An exposed patch of greasy side chains is both an opportunity and a problem for a binder. Burying it is favorable, but only if the two surfaces fit, and any polar group shut away in the process needs a new partner to replace the water it loses. The site here, on an SKP1-like protein from rice (Oryza), poses that problem: a mostly helical surface where phenylalanine, leucine, valine and tyrosine lie among serines, a histidine and charged residues.

The target sequence is: MRKHHNTRIRFFHVMITLKSSDGEPVEVTEASARISKVIGDKIDAGRGGEAIPLPHVDKKTLKKVIEYCDEHANENSDTDEQKEELKNWDKAFIDELDEDDGSFLFLVLLASSYLKIDGLLDLTYQRVADNSKAKTTEEIRKTFSTIEIELSDKEEEEQQQEEEIRPENV

The starting design, a helical minibinder of 73 residues, is: QLLSLLSSGGLSEEEIEEIIRVLREEMDRTIERFFELEERRESGEESEEEIEREYIRLRNYLMELVIETVRLQ

The two are predicted to dock like this:
């Protein structure tokens, strides 16, 4: 008498339980969960059998992140047609996130960084940039100047111990 | 000195790559400060008004960093 059907059931869907910051459980397949490098690392460390706490992601945000992960785990883009279809899906997805004052889009951006989901992080970064007005070259230089001043203060302190760094062309 | 380079009207690919690297490091640091701020909120030691002001300041700063970084790429 045979009892071999158990093997097929074990390979069909491996489910991971995530616990949002507000304490709510959310179920996800292992394939989808592994779109997140952070969650994938926790699964590899043997945490997949227990609920994985995600203290910085509320349930609403986590569910949207999982929607992205589900779509990107589904035998993705081997052909040019499949790549275009996924790109169209991504656009519709990000449009949904961008329906308010940008607050939810921003929360998903933070969650993507926390969870190390590079594709979603890039998608949110690009949408944030697209939503801004085009900046003039001068506006870009002003923003960059603030950052360089911080770095230059550190570099000047080190270089002033060695020599003057004022460029001759100025 | 970077202001001088930006005013000259052109950046080499190597200079742009260095700027992007610096911006990405600052984005990572700013995101880390968001998580630190959330921990401070949960501790309850600061008023919600102080937490909210810092949240808005960090958000605006991060948004500017993201915009500049994406435009350079």
């Amino acid at each position: 008498m045979r009892k071999h059907h158990n093997t097929r059931i074990r390979f069909f869907h491996v489910m991971i339980t995530l616990k949002s910051s507000d304490g709510e459980p959310v179920e996800v397949t292992e394939a989808s969960a592994r779109i997140s490098k952070v969650i994938g690392d926790k699964i590899d460390a043997g945490r997949g059998g227990e609920a994985i706490p995600l203290p910085h992601v509320d349930k609403k945000t986590l569910k949207k992140v999982i929607e992205y992960c589900d779509e990107h785990a589904n035998e993705n883009s081997d052909t040019d047609e499949q790549k275009e279809e996924l790109k169209n899906w991504d656009k519709a997805f990000i449009d949904e996130l961008d329906e308010d004052d940008g607050s939810f889009l921003f929360l998903v951006l933070l969650a993507s960084s926390y969870l190390k989901i590079d594709g979603l992080l890039d998608l949110t970064y690009q949408r944030v940039a697209d939503n801004s007005k085009a900046k003039t070259t001068e506006e870009i230089r002003k923003t960059f100047s603030t950052i360089e001043i911080e770095l230059s203060d550190k570099e000047e302190e080190e270089q002033q111990q060695e020599e003057e760094i004022r460029p001759e062309n100025v | 000195q970077l202001l001088s380079l930006l005013s000259s009207g052109g950046l080499s690919e190597e200079e742009i790559e260095e700027i992007i690297r610096v911006l990405r490091e600052e984005m990572d640091r700013t995101i880390e400060r968001f998580f630190e701020l959330e921990e401070r909120r949960e501790s309850g030691e600061e008023s919600e008004e102080e937490i909210e002001r810092e949240y808005i300041r960090l958000r605006n700063y991060l948004m500017e960093l993201v915009i500049e970084t994406v435009r350079l790429q």

All structures and binding effects described here are computed, and none has been measured.

At the start, the binder's second helix lays Met27, Ile31, Phe34 and Phe35 across a target surface that includes Phe106, Leu110, Tyr114 and Tyr125. Its third helix meets target Phe106, Tyr125, Val128, Ala129 and Ser132. Further contacts reach a later stretch of the target, from Ile140 to Leu151. Each mutant is made from the working design, the best so far, and compared with it.

The first mutant, E39W, is expected to be a much weaker binder. The binder's Glu39, on the second helix, has no stable contact with the target, and with tryptophan there the complex can no longer be placed with confidence. No lost contact accounts for this. Possibly a large aromatic ring is a poor replacement for a charged group that is comfortable in water.

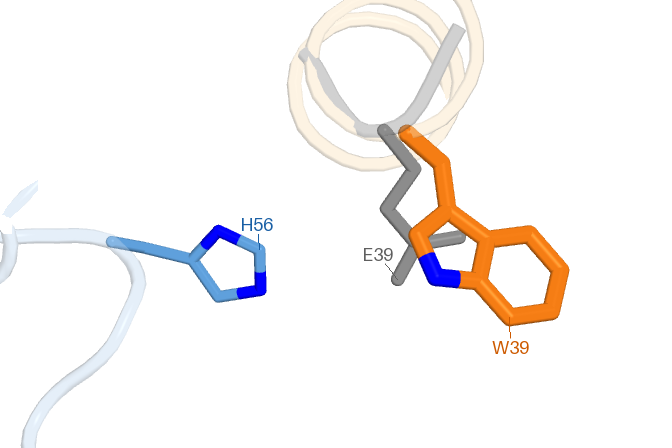
E39W near target His56, with the old side chain in gray, the new one in orange and target residues in blue. Dashes in these pictures mark polar contacts in a single prediction; some don't hold up in repeat predictions, and the text doesn't count them.

With V66L, the modelled interaction gets far weaker. Val66, on the binder's third helix, rests against target Tyr125 and Val128, while the leucine mutant has no reliable binding arrangement. Both side chains are hydrophobic, but valine branches right next to the backbone and leucine one carbon further out, so shape may be the issue.

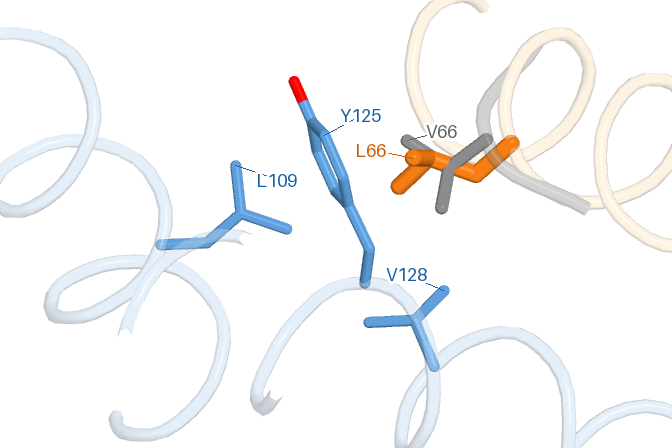
V66L beside target Leu109, Tyr125 and Val128.

L23N is predicted to bind more tightly. Leu23, on the second helix, leans on target Ile147, whereas the asparagine finds no lasting partner. The binder shifts, and its Phe35 gains contact with target Leu110. Meanwhile its Met63, Leu65 and Glu68 lose touch with target Phe106, Ile147 and Ile140, respectively. One reading is that giving up a hydrophobic contact at the periphery lets the binder settle better elsewhere. This mutant becomes the working design.

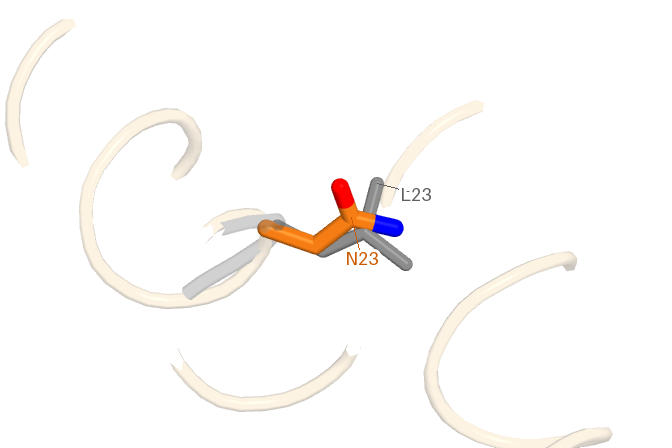
L23N, with no target residue near enough to be drawn.

E38A is expected to hurt badly. Glu38, on the second helix, has no consistent target contact at this stage, and alanine only grazes target His56. The binder moves, with its Met63 regaining target Phe106 but its Ile31 and Phe35 both leaving target Leu110. The acidic side chain may help position this helix even without a fixed partner.

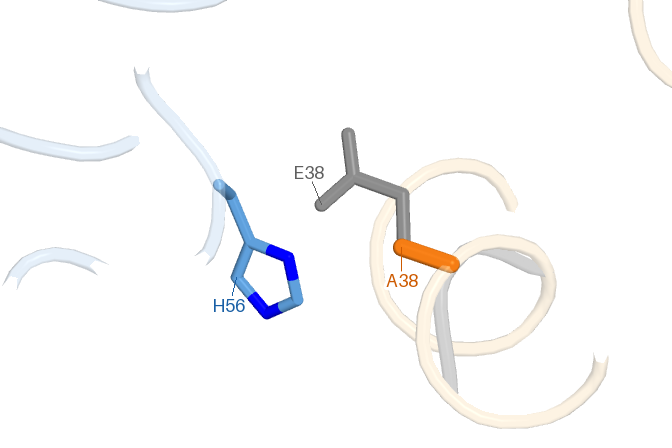
E38A near target His56.

Predicted binding is also sharply reduced by D28S. The binder's Asp28, on the same helix, just brushes target Ser113, and the serine mutant yields no trustworthy complex. So faint a contact does not explain so large a loss, though the missing negative charge could matter.

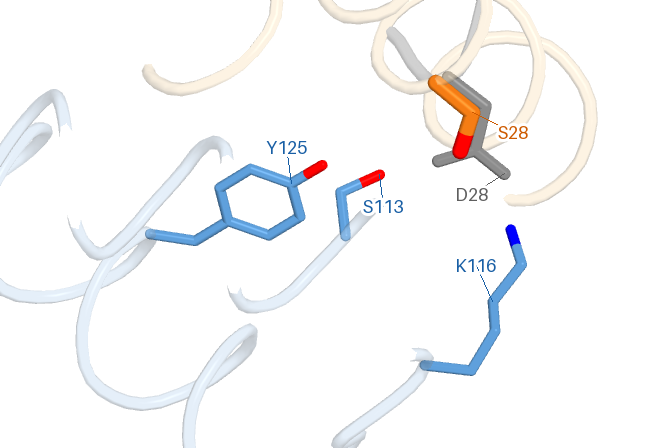
D28S with target Ser113, Lys116 and Tyr125.

Back at position 39, E39L is predicted to bind much more weakly. In the current working design Glu39 lightly touches target His56, but leucine makes no persistent contact. As the binder shifts, its Met63 picks up target Phe106 and its Phe35 loses target Leu110. Two quite different hydrophobic residues have now fared poorly here, which suggests that this edge of the interface prefers a polar or charged one.

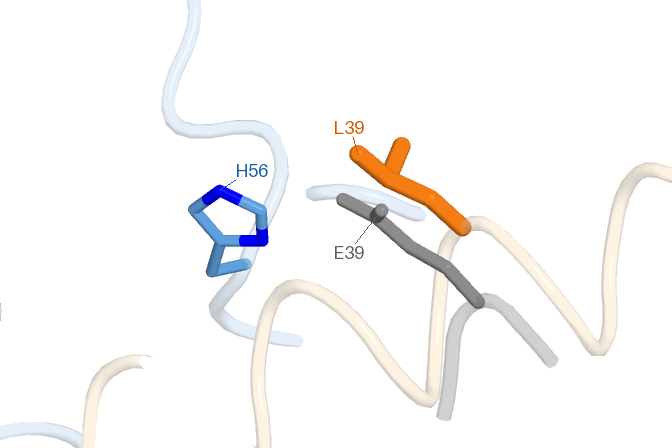
E39L near target His56.

The R59W mutant is expected to be a weaker binder. Arg59, on the third helix, lies against target Phe106. Tryptophan keeps that contact and adds target Phe144, with a change in the binder's position. The extra aromatic contact looks attractive, but it may not repay the shift or the loss of arginine's flexible, charged side chain.

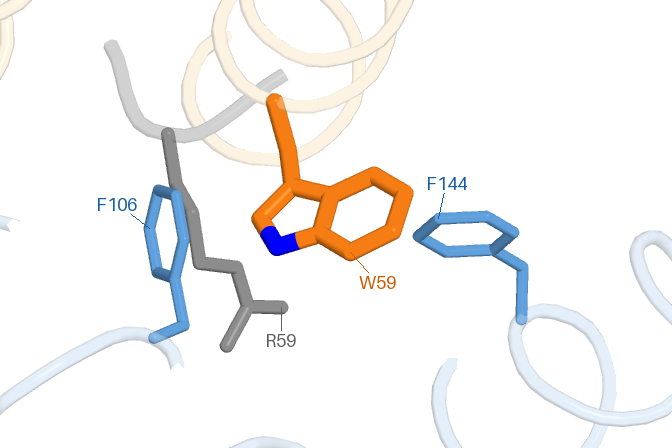
R59W with target Phe106 and Phe144.

R71Q weakens the modelled interaction too. Near the end of the third helix, Arg71 makes only glancing contact with target Lys133, and glutamine does the same in a shifted complex. Removing a positive charge beside a lysine might seem helpful, and the contacts offer no explanation for the decline.

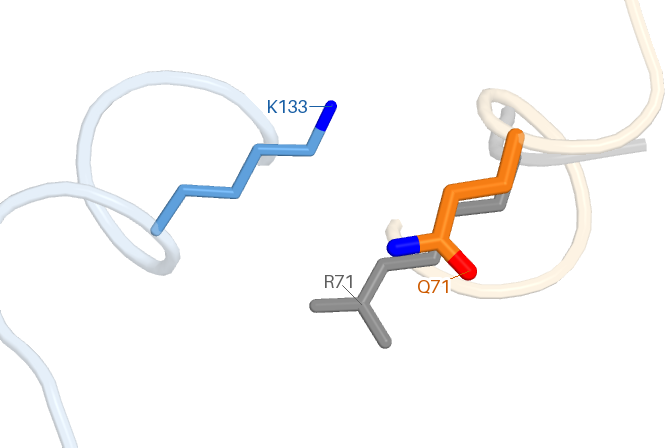
R71Q beside target Lys133.

For I31L, predicted binding falls steeply. Ile31 sits on the second helix against target Leu110 and Ser113, and changing it to leucine leaves no well-defined binding arrangement. The two residues are isomers, so overall size and hydrophobicity hardly change. The likely difference is how the branched side chain fits this part of the surface.

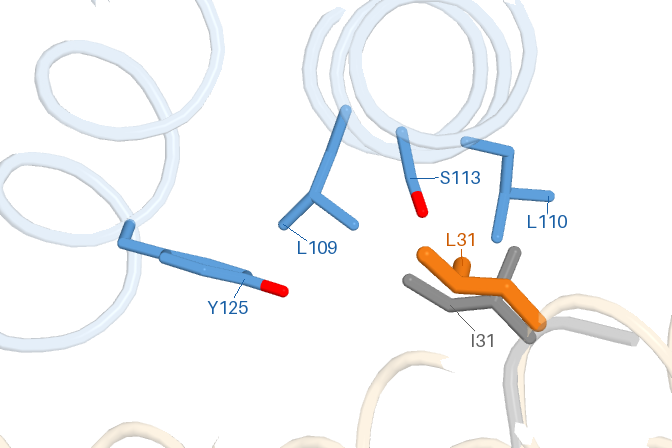
I31L among target Leu109, Leu110, Ser113 and Tyr125.

R24L is expected to hurt. In the working design, Arg24 on the second helix forms a salt bridge with target Asp122. Leucine cannot pair with a carboxylate and holds no regular target contact, and the binder moves. The simplest inference is that this charge pair helps secure the border of the hydrophobic patch.

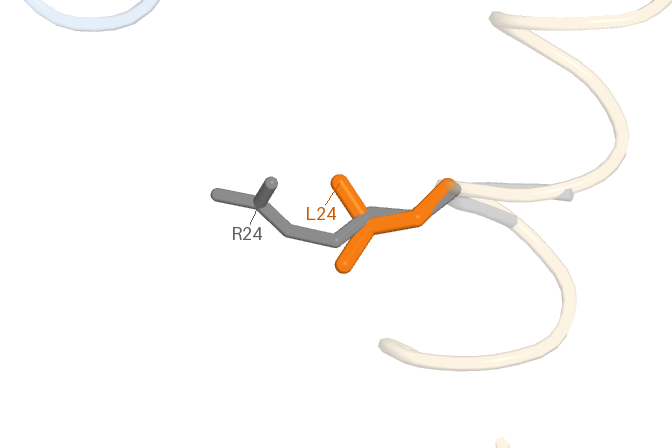
R24L, with no target residue within drawing range.

The I31K mutant is predicted to bind far more weakly. In place of isoleucine's contacts with target Leu110 and Ser113, there is again no dependable model of the complex. Bringing lysine's charge onto a greasy surface is probably costly. Since uncharged leucine also fares badly, though, the position seems to need isoleucine's shape as well as its hydrophobicity.

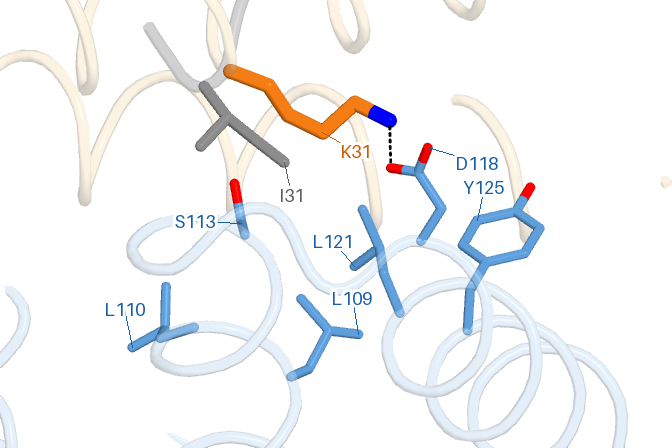
I31K with target Leu109, Leu110, Ser113, Asp118, Leu121 and Tyr125.

With V66F, the modelled interaction gets weaker. Where valine touches target Tyr125 and Val128, phenylalanine keeps Val128, leaves Tyr125 and reaches Ala129, Ser132, Ile140 and Phe144. The binder repositions so that its Leu62 and Met63 also meet target Phe144, and Met63 meets target Arg141. In exchange, its Phe34 loses target Phe106 and Leu110, and its Arg59 loses Phe106. The ring appears to draw the binder toward the later stretch of the target at the expense of more valuable contacts.

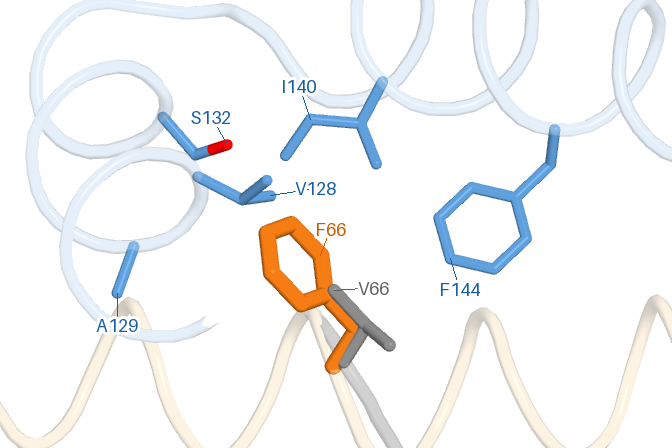
V66F with target Val128, Ala129, Ser132, Ile140 and Phe144.

F35V is expected to be a far weaker binder. Phe35, on the second helix, spans target His56, Leu110 and Tyr114, and with valine the binder's placement becomes uncertain. A short aliphatic side chain presumably cannot bridge those residues or offer their rings the broad face that phenylalanine does.

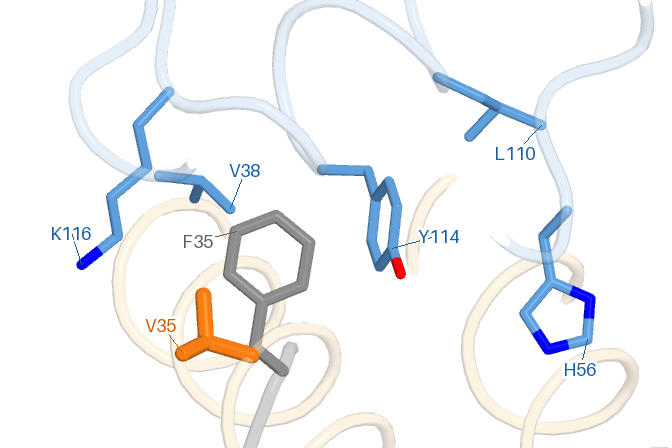
F35V with target Val38, His56, Leu110, Tyr114 and Lys116.

Next door, F34W improves predicted binding. The binder's Phe34 contacts target Phe106 and Leu110, and tryptophan keeps both, probably covering them more fully with its larger ring system. The binder adjusts so that its Glu38 forms a hydrogen bond to target His56 and its Met63 returns to target Phe106. That Met63 contact also appears in the much weaker E38A and E39L mutants, so it is no guarantee of improvement by itself. F34W joins L23N in the working design.

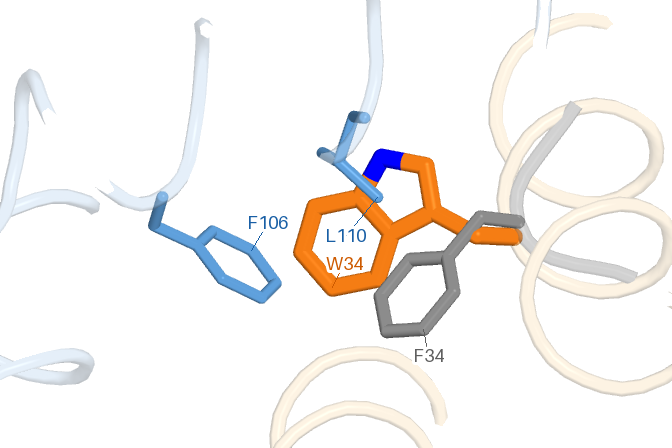
F34W against target Phe106 and Leu110.

I67T is expected to help. Ile67, on the third helix, touches target Ser132, and after a shift threonine touches both Ser132 and Ala129. Threonine keeps the branch next to the backbone but is smaller and more polar, which may let the helix sit more snugly against these small residues. No hydrogen bond is evident for its hydroxyl group. The mutation is carried forward in the working design.

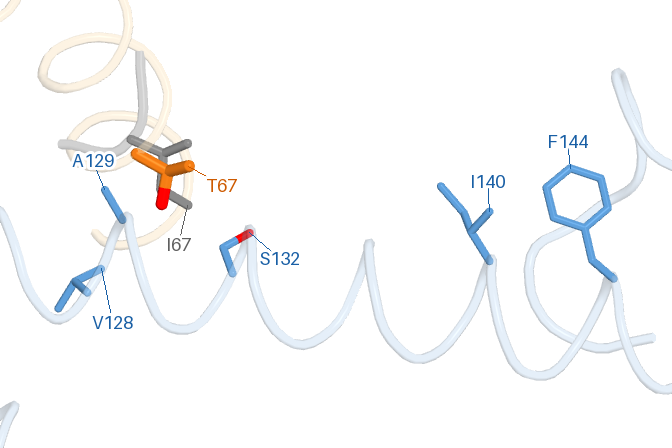
I67T with target Val128, Ala129, Ser132, Ile140 and Phe144.

E38D leaves predicted binding about the same. The binder's Glu38 now hydrogen-bonds to target His56, and the shorter aspartate preserves that bond while also nestling against the histidine in a shifted complex. Set beside the earlier alanine mutant, this suggests that the carboxylate matters more than the length of its tether. The working design keeps Glu38.

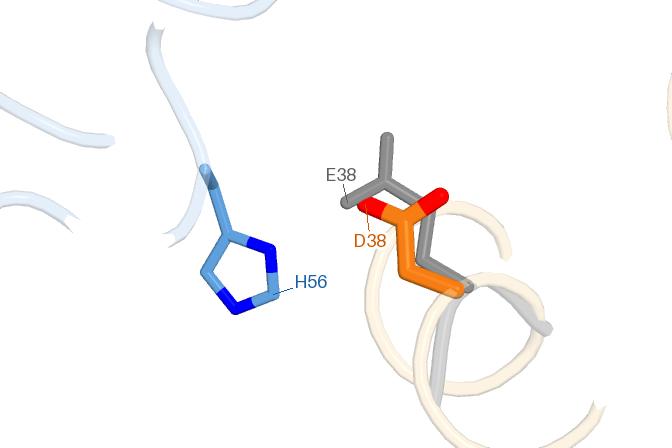
E38D beside target His56.

V66I makes no clear difference to the modelled interaction. Isoleucine meets target Tyr125 and Val128 just as valine does. Both branch next to the backbone, unlike leucine and phenylalanine, so this position appears to tolerate an extra carbon provided that shape is retained. Val66 stays.

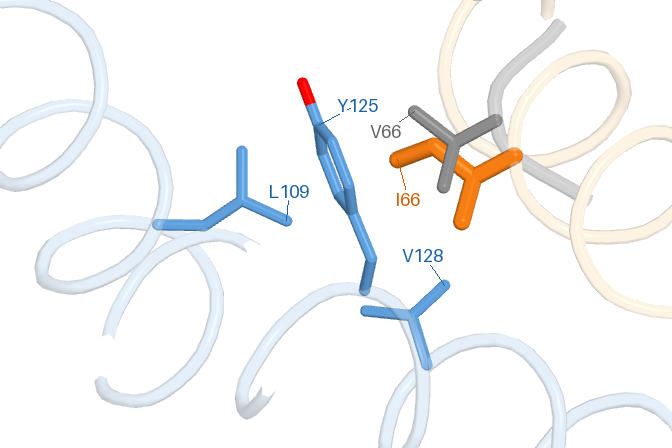
V66I with target Leu109, Tyr125 and Val128.

The best design overall carries L23N, F34W and I67T. It is predicted to bind much more tightly than the starting design, and its interface is modelled with confidence.

Its sequence is: QLLSLLSSGGLSEEEIEEIIRVNREEMDRTIERWFELEERRESGEESEEEIEREYIRLRNYLMELVTETVRLQ

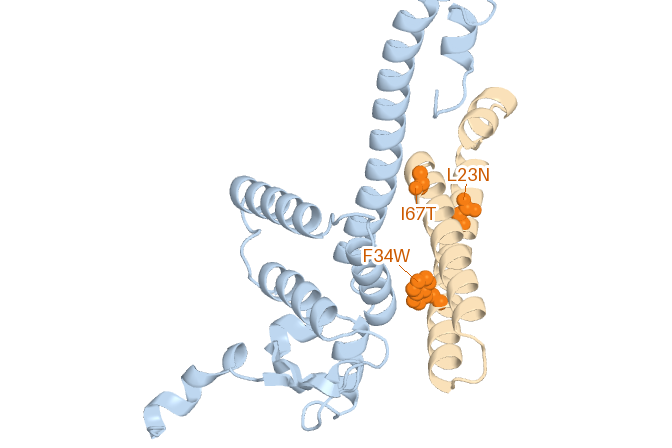
The whole final complex, with the target in pale blue, the binder in pale orange and the side chains that differ from the start as orange spheres.

For this target, the predictions favor a closely fitted hydrophobic center built from two binder helices. On the second helix, that means isoleucine at 31 against target Leu110 and Ser113, tryptophan at 34 over Phe106 and Leu110, and an aromatic ring at 35 across His56, Leu110 and Tyr114. On the third, it means valine or isoleucine at 66 against target Tyr125 and Val128, and the small threonine at 67 beside Ala129 and Ser132. The binder's Met27, Leu62, Met63 and Val70 complete this surface, although their roles are not tested by mutation here.

Around that center, the predictions favor polar side chains on the binder: arginine at 24 to pair with target Asp122, an acid at 38 for target His56, arginine at 59 along target Phe106, and asparagine over leucine at 23. The binder's Asp28, Glu39 and Arg71 also seem worth keeping despite their slight contacts. The changes to avoid are hydrophobic replacements for the charged residues at the rim, different branching at 31 or 66, a small side chain at 35, and bulky rings that reach for target Phe144. In these models, a good fit around target Phe106, Leu110 and Tyr125 appears to count for more than spreading over a larger surface.